# A nanobody against a chlamydial acylphosphatase

Our target was an acylphosphatase from Chlamydiia, a member of a family of small enzymes that hydrolyze acyl phosphates.

Here is the target sequence: MSDFEFKNIKLELHVIVWGRVQGVGFRMAARHYALKYNLVGSVQNLEDGNVEIFAQGSRQELEKFIQDIKDHFNHGYIARMDTKYSKPTHAFHQFMILS

And here is the starting binder, a 126-residue nanobody: QVQLQESGGGLVQAGGSLRLSCAASGGVSGIYIEAWFRQAPGKAREFAAGILKDGRVTDYEDSVKGRFTISRDNAKNTMYLQMNSLKPEDTAVYYCAALGDGPPLWFAGGGPGGYWGKGTQVTVSS

Computed backbone of the complex, before any changes:
């Protein structure tokens, strides 16, 4: 597989976001940025107060997506963001807001 | 460039209804999301409901889901919040907000980056 083809392989990004991230419009913003980069996946409020994101696309699209989310929410609201890249583990057809 | 003006606030008995309006003017073509936030006395401003500009996607804070409905009239560049089954804990100043190509901060205390209205008071008496 060429370096160009390898760089365009579909990846899955799994994110847990800690901080003051519920009740701040996080899920709507995440969907907006996901649509900007044609990503599929989901965003969900977790019972512990965190937000969980799954997103699938190229590495470049996923990196831009995460950067836009960080830029959208200032330093004081996102306390921690745990990210993991993998090959796709879910079948997504759109980017959905889950309750 | 974008100006947001809320209307429709007031005093209402518990169990009653109000409809808030947010008229947008100026450079509205750069807006992607519109939302209602609310700030109760002594509390931080919090997201209540949001809508994508195309009207296809909405999201609600859990405390208002099923009671509040957000909508748009694209011809009037106006967003609405229909508030039903109002409770005393819904008492707050309600702000309309827009997210666009400007600085990306929406939340209360996030600075001047987003487009915000001046707010409209909703008071729900028991």
């Amino acid at each position: 597989m060429s370096d160009f083809e390898f760089k365009n392989i579909k990846l899955e990004l799994h994110v847990i976001v800690w901080g003051r991230v519920q009740g701040v419009g996080f899920r709507m913003a995440a969907r907006h940025y996901a649509l900007k980069y044609n990503l599929v996946g989901s965003v969900q409020n977790l019972e512990d107060g965190n937000v969980e994101i799954f997103a699938q696309g190229s590495r470049q699209e996923l990196e831009k997506f995460i950067q836009d989310i960080k830029d959208h929410f200032n330093h004081g609201y996102i306390a921690r963001m745990d990210t993991k890249y993998s090959k796709p583990t879910h079948a997504f057809h759109q980017f959905m807001i889950l309750s | 460039q974008v100006q947001l003006q809320e209307s429709g606030g007031g005093l209402v008995q518990a169990g009653g209804s109000l409809r808030l309006s947010c008229a947008a003017s100026g450079g509205v073509s750069g807006i992607y999301i519109e939302a209602w936030f609310r700030q109760a006395p002594g509390k931080a401003r919090e997201f209540a409901a949001g809508i994508l500009k195309d009207g296809r996607v909405t999201d609600y804070e859990d405390s208002v889901k099923g009671r509040f409905t957000i909508s748009r009239d694209n011809a009037k560049n106006t967003m609405y919040l229909q508030m039903n089954s109002l409770k005393p804990e819904d008492t707050a100043v309600y702000y309309c907000a827009a997210l666009g190509d400007g600085p990306p901060l929406w939340f209360a205390g996030g600075g001047p980056g987003g487009y915000w209205g001046k707010g409209t008071q909703v008071t729900v008496s028991s």

The site centered on a target helix carrying Arg27, Met28, Arg31 and His32. Around it lay a loop containing Val24, the stretch from His72 to Tyr77, and a strand bearing Ile97. The nanobody met the helix with CDR1 and CDR2, covered the Val24 loop with framework residues, and reached toward His72 with CDR3. Residues are numbered sequentially along each chain, so these aren't standard antibody numbers.

Every structure and effect you'll meet here was predicted, and no binding measurement entered into it. Each mutant was built on the best design so far, which we'll call the baseline, and compared with it.

## CDR2 and the target helix

We began with Gly50Pro, and the predicted effect was strongly negative. The binder's Gly50 had only grazed the target's Met28, and with proline there, the complex had no reliable pose. So slight a contact doesn't explain the result. Proline restricts the backbone and removes an amide hydrogen, which may have disturbed the base of CDR2.

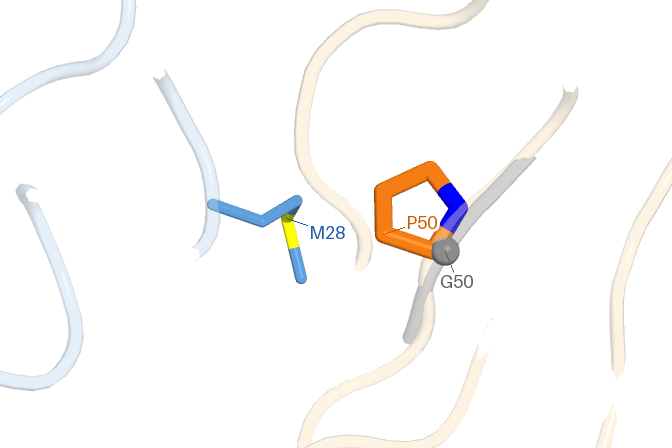
Gly50Pro laid onto the earlier pose near Met28, with the old side chain gray, the new one orange and target residues blue. Each close-up shows one of several predicted models, with close polar atoms joined by dashes; the discussion ignores those that don't recur across predictions.

The double mutant Asp59Ala/Phe107Trp scored far below the baseline. The binder's Asp59 had formed a salt bridge with the target's Arg27 and rested against Met28 and Ile97, while its Phe107 had packed against the target's Val24, Phe73 and Tyr77. Alanine removed the charge, tryptophan enlarged the ring, and the mutant couldn't be placed with confidence. Either mutation could have been responsible.

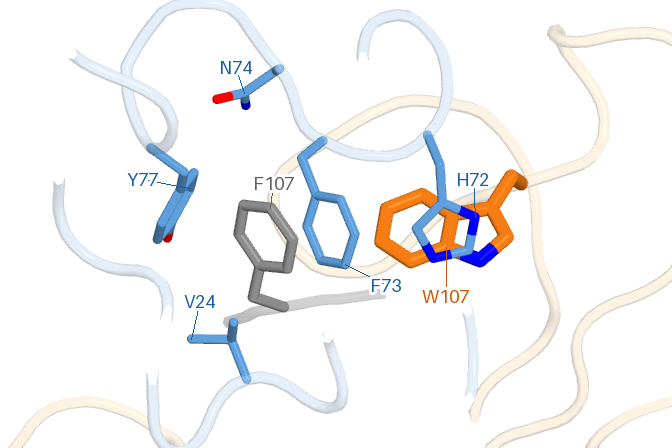
Phe107Trp superimposed on the earlier pose, among the target's Val24, His72, Phe73, Asn74 and Tyr77.

With Leu52Arg, the predicted effect was large and negative. Leucine had lain against the target's Met28, and arginine left the pose uncertain. Presumably a positive charge sat poorly beside that greasy methionine, with the target's own Arg31 close by.

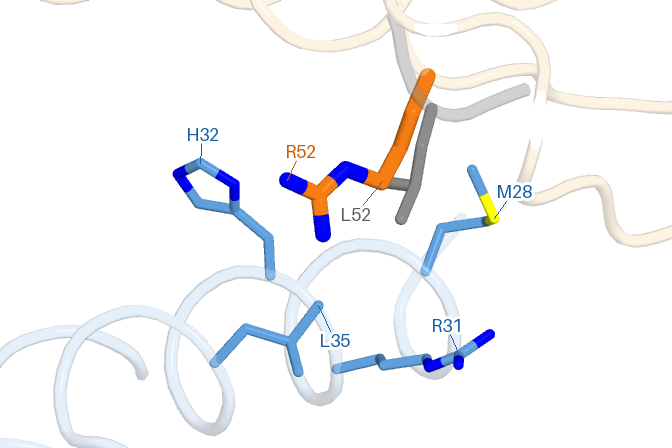
Leu52Arg with the target's Met28, Arg31, His32 and Leu35.

At the same position, Leu52Phe scored far above the baseline. Where leucine had reached only Met28, phenylalanine packed against the target's Met28, Arg31 and His32. A broad, uncharged ring can lie against methionine, histidine and the long stem of arginine, and that wider coverage probably explains the gain. This mutant became the baseline.

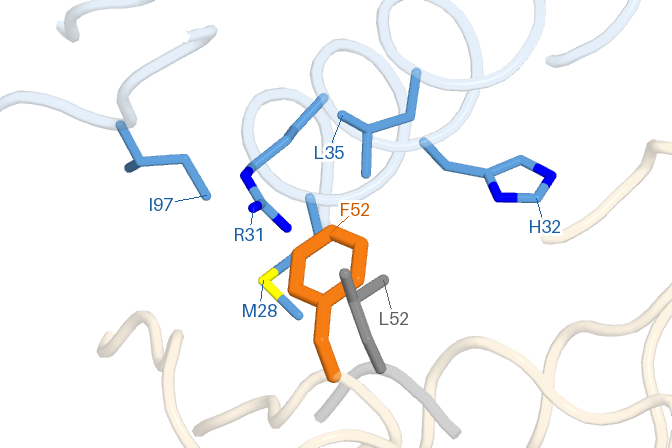
Leu52Phe with the target's Met28, Arg31, His32, Leu35 and Ile97.

## Around Arg27 and Ile97, and out to CDR3

Next came Tyr32Phe/Asp59Gly, which fell far below the new baseline. The binder's Tyr32, in CDR1, had leaned on the target's His32, and phenylalanine kept the ring but dropped the hydroxyl. Glycine at 59 removed the whole side chain that had paired with Arg27. No dependable pose emerged. The lost salt bridge looked the likelier cause, though this pair couldn't establish that.

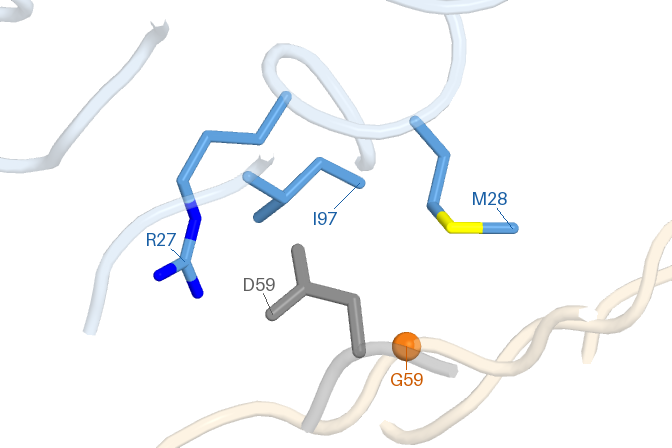
Asp59Gly beside the target's Arg27, Met28 and Ile97.

Val57Tyr scored about level with the baseline. Valine had touched the target's Arg31. Tyrosine kept that contact, reached Ile97 and hydrogen-bonded to its backbone. Meanwhile, the binder's Pro104 lost its packing against the target's Tyr33 and a backbone hydrogen bond to His72. Gains and losses may have cancelled, and valine stayed.

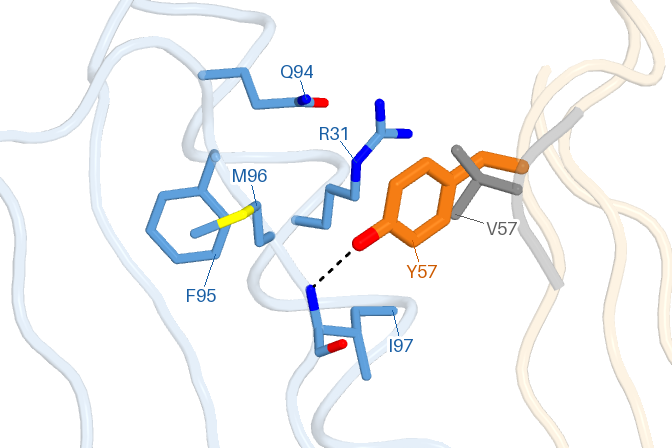
Val57Tyr with the target's Arg31 and the stretch from Gln94 to Ile97.

For Pro112Ser, in CDR3, the predicted effect was neutral. Neither proline nor serine made lasting contact with the target, which fits a position outside the interface. The contact between the binder's Pro104 and the target's Tyr33 disappeared again, at no evident cost. The baseline was unchanged.

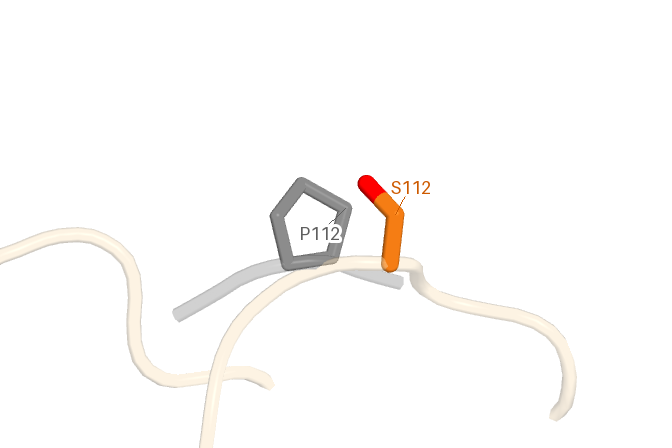
Pro112Ser, with no target residue near enough to be drawn.

Then Asp59Tyr, on its own, had a strongly negative predicted effect. Aspartate had bridged to the target's Arg27 while tucked against Met28 and Ile97, and with tyrosine the binder found no convincing pose. Here we could assign the damage to position 59. Tyrosine is both bulky and neutral, but the earlier alanine and glycine mutants suggested that lost charge was the common thread.

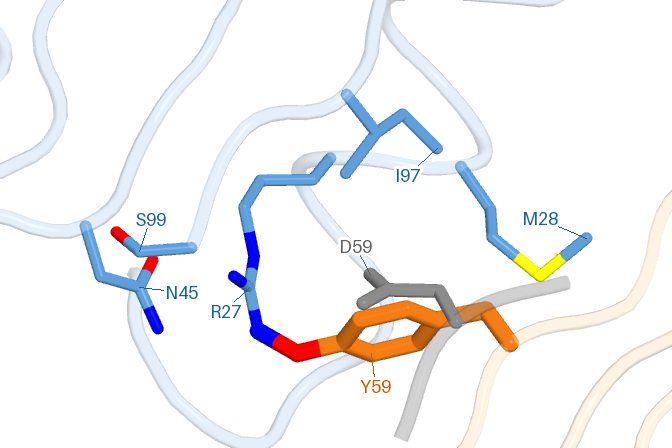
Asp59Tyr with the target's Arg27, Met28, Asn45, Ile97 and Ser99.

## The His72 side and the end of CDR2

Trp106Gly/Ala108Phe came out roughly even with the baseline. In that baseline, the binder's Trp106 had only brushed the target's Met28 and His72, and Ala108 had brushed Tyr77. Glycine made no steady contact, while the new phenylalanine packed on His72 and formed a backbone hydrogen bond with it. The binder's Pro104 lost its hold on Tyr33 and His72. One ring may have compensated for the other, and neither mutation was kept.

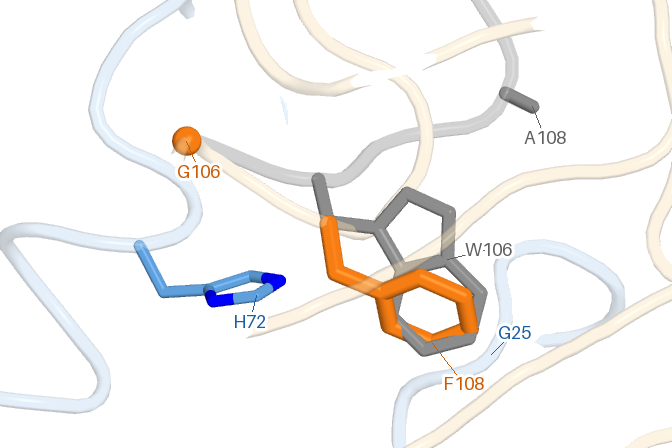
Ala108Phe and Trp106Gly near the target's Gly25 and His72, with the old binder laid onto the new pose.

Thr58Ser/Asp59Asn looked like a conservative pair, yet it scored far below the baseline. The binder's Thr58 had made only glancing contact with the target's Met28, whereas Asp59 had held Arg27, and the mutant's placement was unreliable. Asparagine has nearly the shape of aspartate without its charge. That pointed again to the salt bridge, although the serine may have contributed.

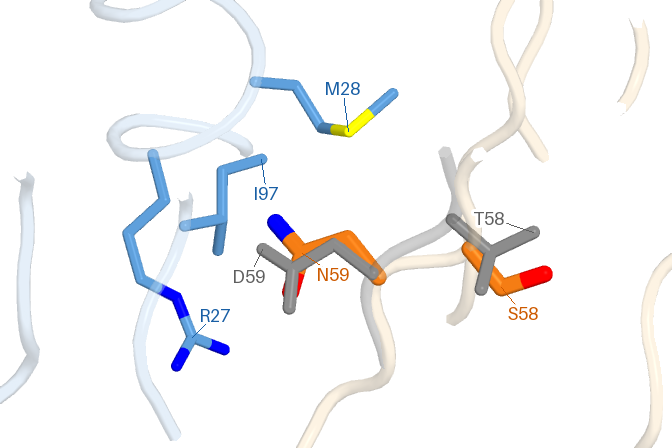
Asp59Asn and Thr58Ser placed on the earlier pose, next to the target's Arg27, Met28 and Ile97.

The predicted effect of Asp59Tyr/Phe107Gln was also sharply negative. Along with the aspartate facing Arg27, it removed a binder ring that, in this baseline, lay against the target's His75 and Tyr77. No trustworthy pose remained. Since Asp59Tyr had done as much alone, we learned little about glutamine at 107.

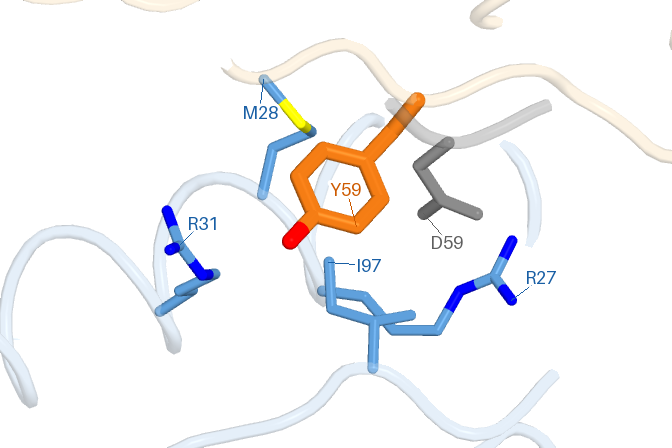
Asp59Tyr with the target's Arg27, Met28, Arg31 and Ile97.

Thr58His/Leu105Phe landed far below the baseline. The binder's Thr58 had just reached the target's Met28, and Leu105 had packed against His72. With larger rings at both positions, the model couldn't settle the complex. Crowding or a shifted loop was plausible, but the contacts didn't say which mutation was at fault.

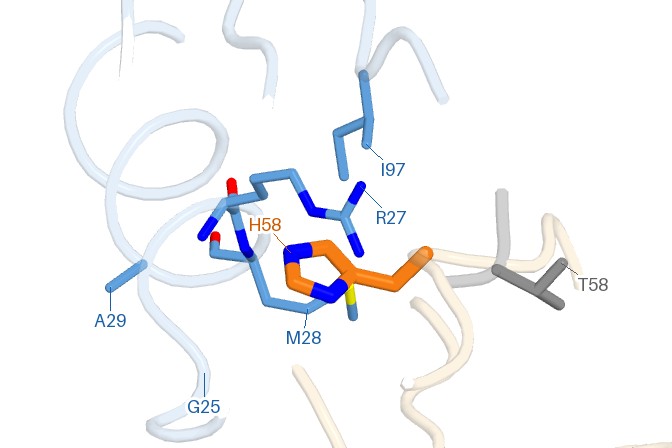
Thr58His overlaid on the earlier pose, near the target's Gly25, Arg27, Met28, Ala29 and Ile97.

## The rim near Tyr77 and Arg31

Gly110Glu made essentially no predicted difference. The binder's glycine had no steady partner, and glutamate merely skimmed the target's Tyr77. It formed no salt bridge with the nearby Arg20, so the charge seemed to be tolerated without being used. The baseline stood.

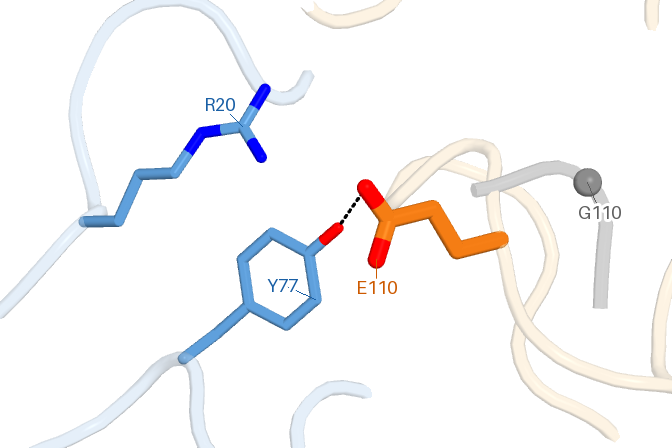
Gly110Glu near the target's Arg20 and Tyr77.

Phe107Val/Gly109Asp scored on a par with the baseline. Valine kept the phenylalanine's contact with the target's Tyr77 but gave up His75. Where glycine had hardly touched Tyr77, aspartate hydrogen-bonded to it and formed a salt bridge with the target's Arg20. The binder's Pro104 again let go of Tyr33 and His72. The new polar contacts may only have offset those losses, and the pair wasn't carried forward.

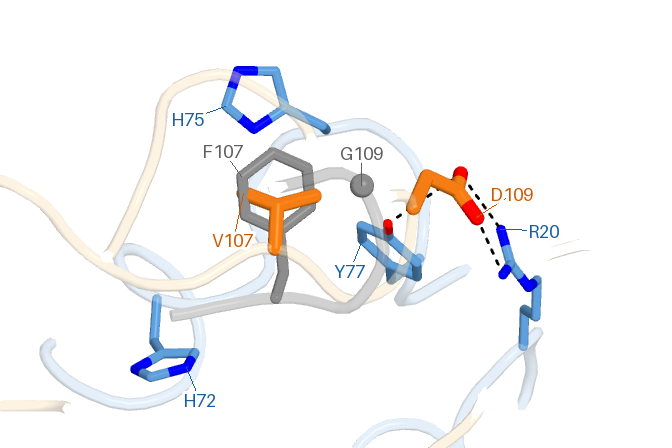
Phe107Val and Gly109Asp with the target's Arg20, His72, His75 and Tyr77.

For Gly55Asp/Gly110Glu, the predicted effect was positive. Neither of the binder's glycines had held on to the target. Aspartate at 55 now formed a salt bridge with Arg31, the target arginine that Phe52 and Val57 already packed against, while Glu110 found no steady partner. Because Gly110Glu had been neutral alone, Asp55 was the likely source of the gain, though it was never tried by itself. Both mutations entered the baseline.

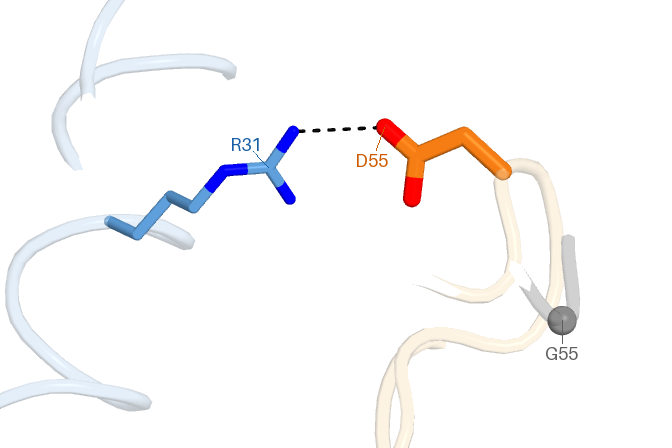
Gly55Asp and the target's Arg31, with the old binder laid onto the new pose.

Pro103Ser/Ala108Phe scored much the same as this updated baseline. The binder's position 103 stayed clear of the target with either residue. Ala108 had packed on the target's Val24 and made a backbone hydrogen bond to Tyr77, whereas phenylalanine packed on Arg20 and Tyr77. That looked like an even trade, and we kept the baseline.

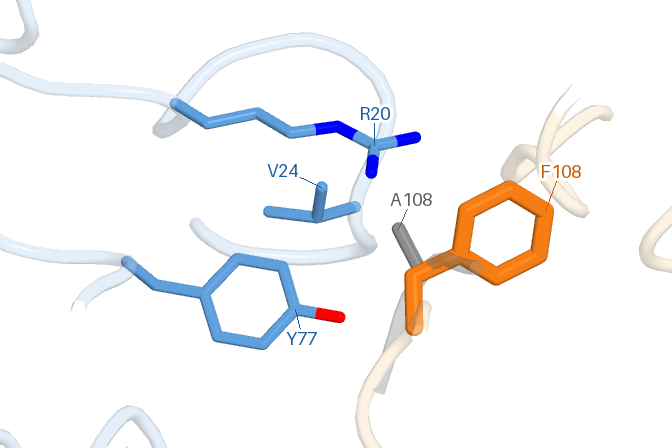
Ala108Phe with the target's Arg20, Val24 and Tyr77.

## The whole interface

The best design carried Leu52Phe/Gly55Asp/Gly110Glu. It scored far above the starting nanobody, and its interface was predicted with confidence.

Here is its sequence: QVQLQESGGGLVQAGGSLRLSCAASGGVSGIYIEAWFRQAPGKAREFAAGIFKDDRVTDYEDSVKGRFTISRDNAKNTMYLQMNSLKPEDTAVYYCAALGDGPPLWFAGEGPGGYWGKGTQVTVSS

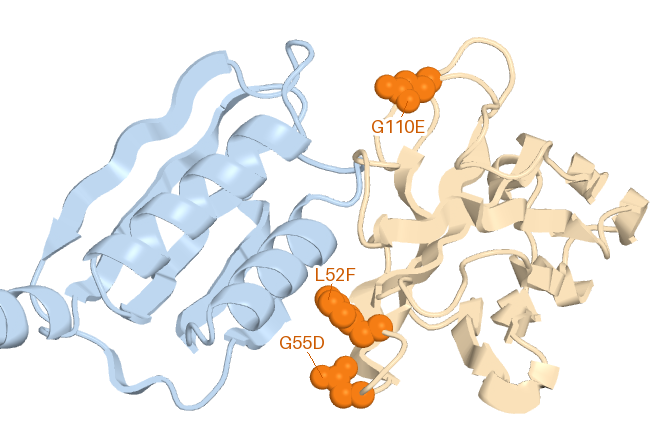
The final complex, with the target pale blue, the binder pale orange and the side chains that differ from the start as orange spheres.

So what did this target want? The predictions favored a binder that covered the helix with an aromatic ring and met its arginines with acids. At binder position 52, that meant phenylalanine across the target's Met28, Arg31 and His32. At 59 it meant aspartate facing Arg27, since every mutant lacking it scored far lower. Aspartate at 55, facing Arg31, appeared to add a further gain.

Around that core, the binder's Tyr32 and Ile33 packed against the helix, and its framework Phe37 and Phe47 covered the target's Val24. The backbones of Phe47 and Tyr60 hydrogen-bonded to the target's Gly23 and Arg27, respectively. These residues were retained, but mostly untested. In CDR3, Leu99, Trp106 and Phe107 supplied hydrophobic contact with the target's His72 region. That loop accepted several mutations without improving, so a new contact there, even a salt bridge, didn't guarantee stronger predicted binding.

As for what to avoid, the predictions argued against proline at binder position 50, arginine at 52 and any loss of the acid at 59. They also argued against enlarging 58 and 105 together.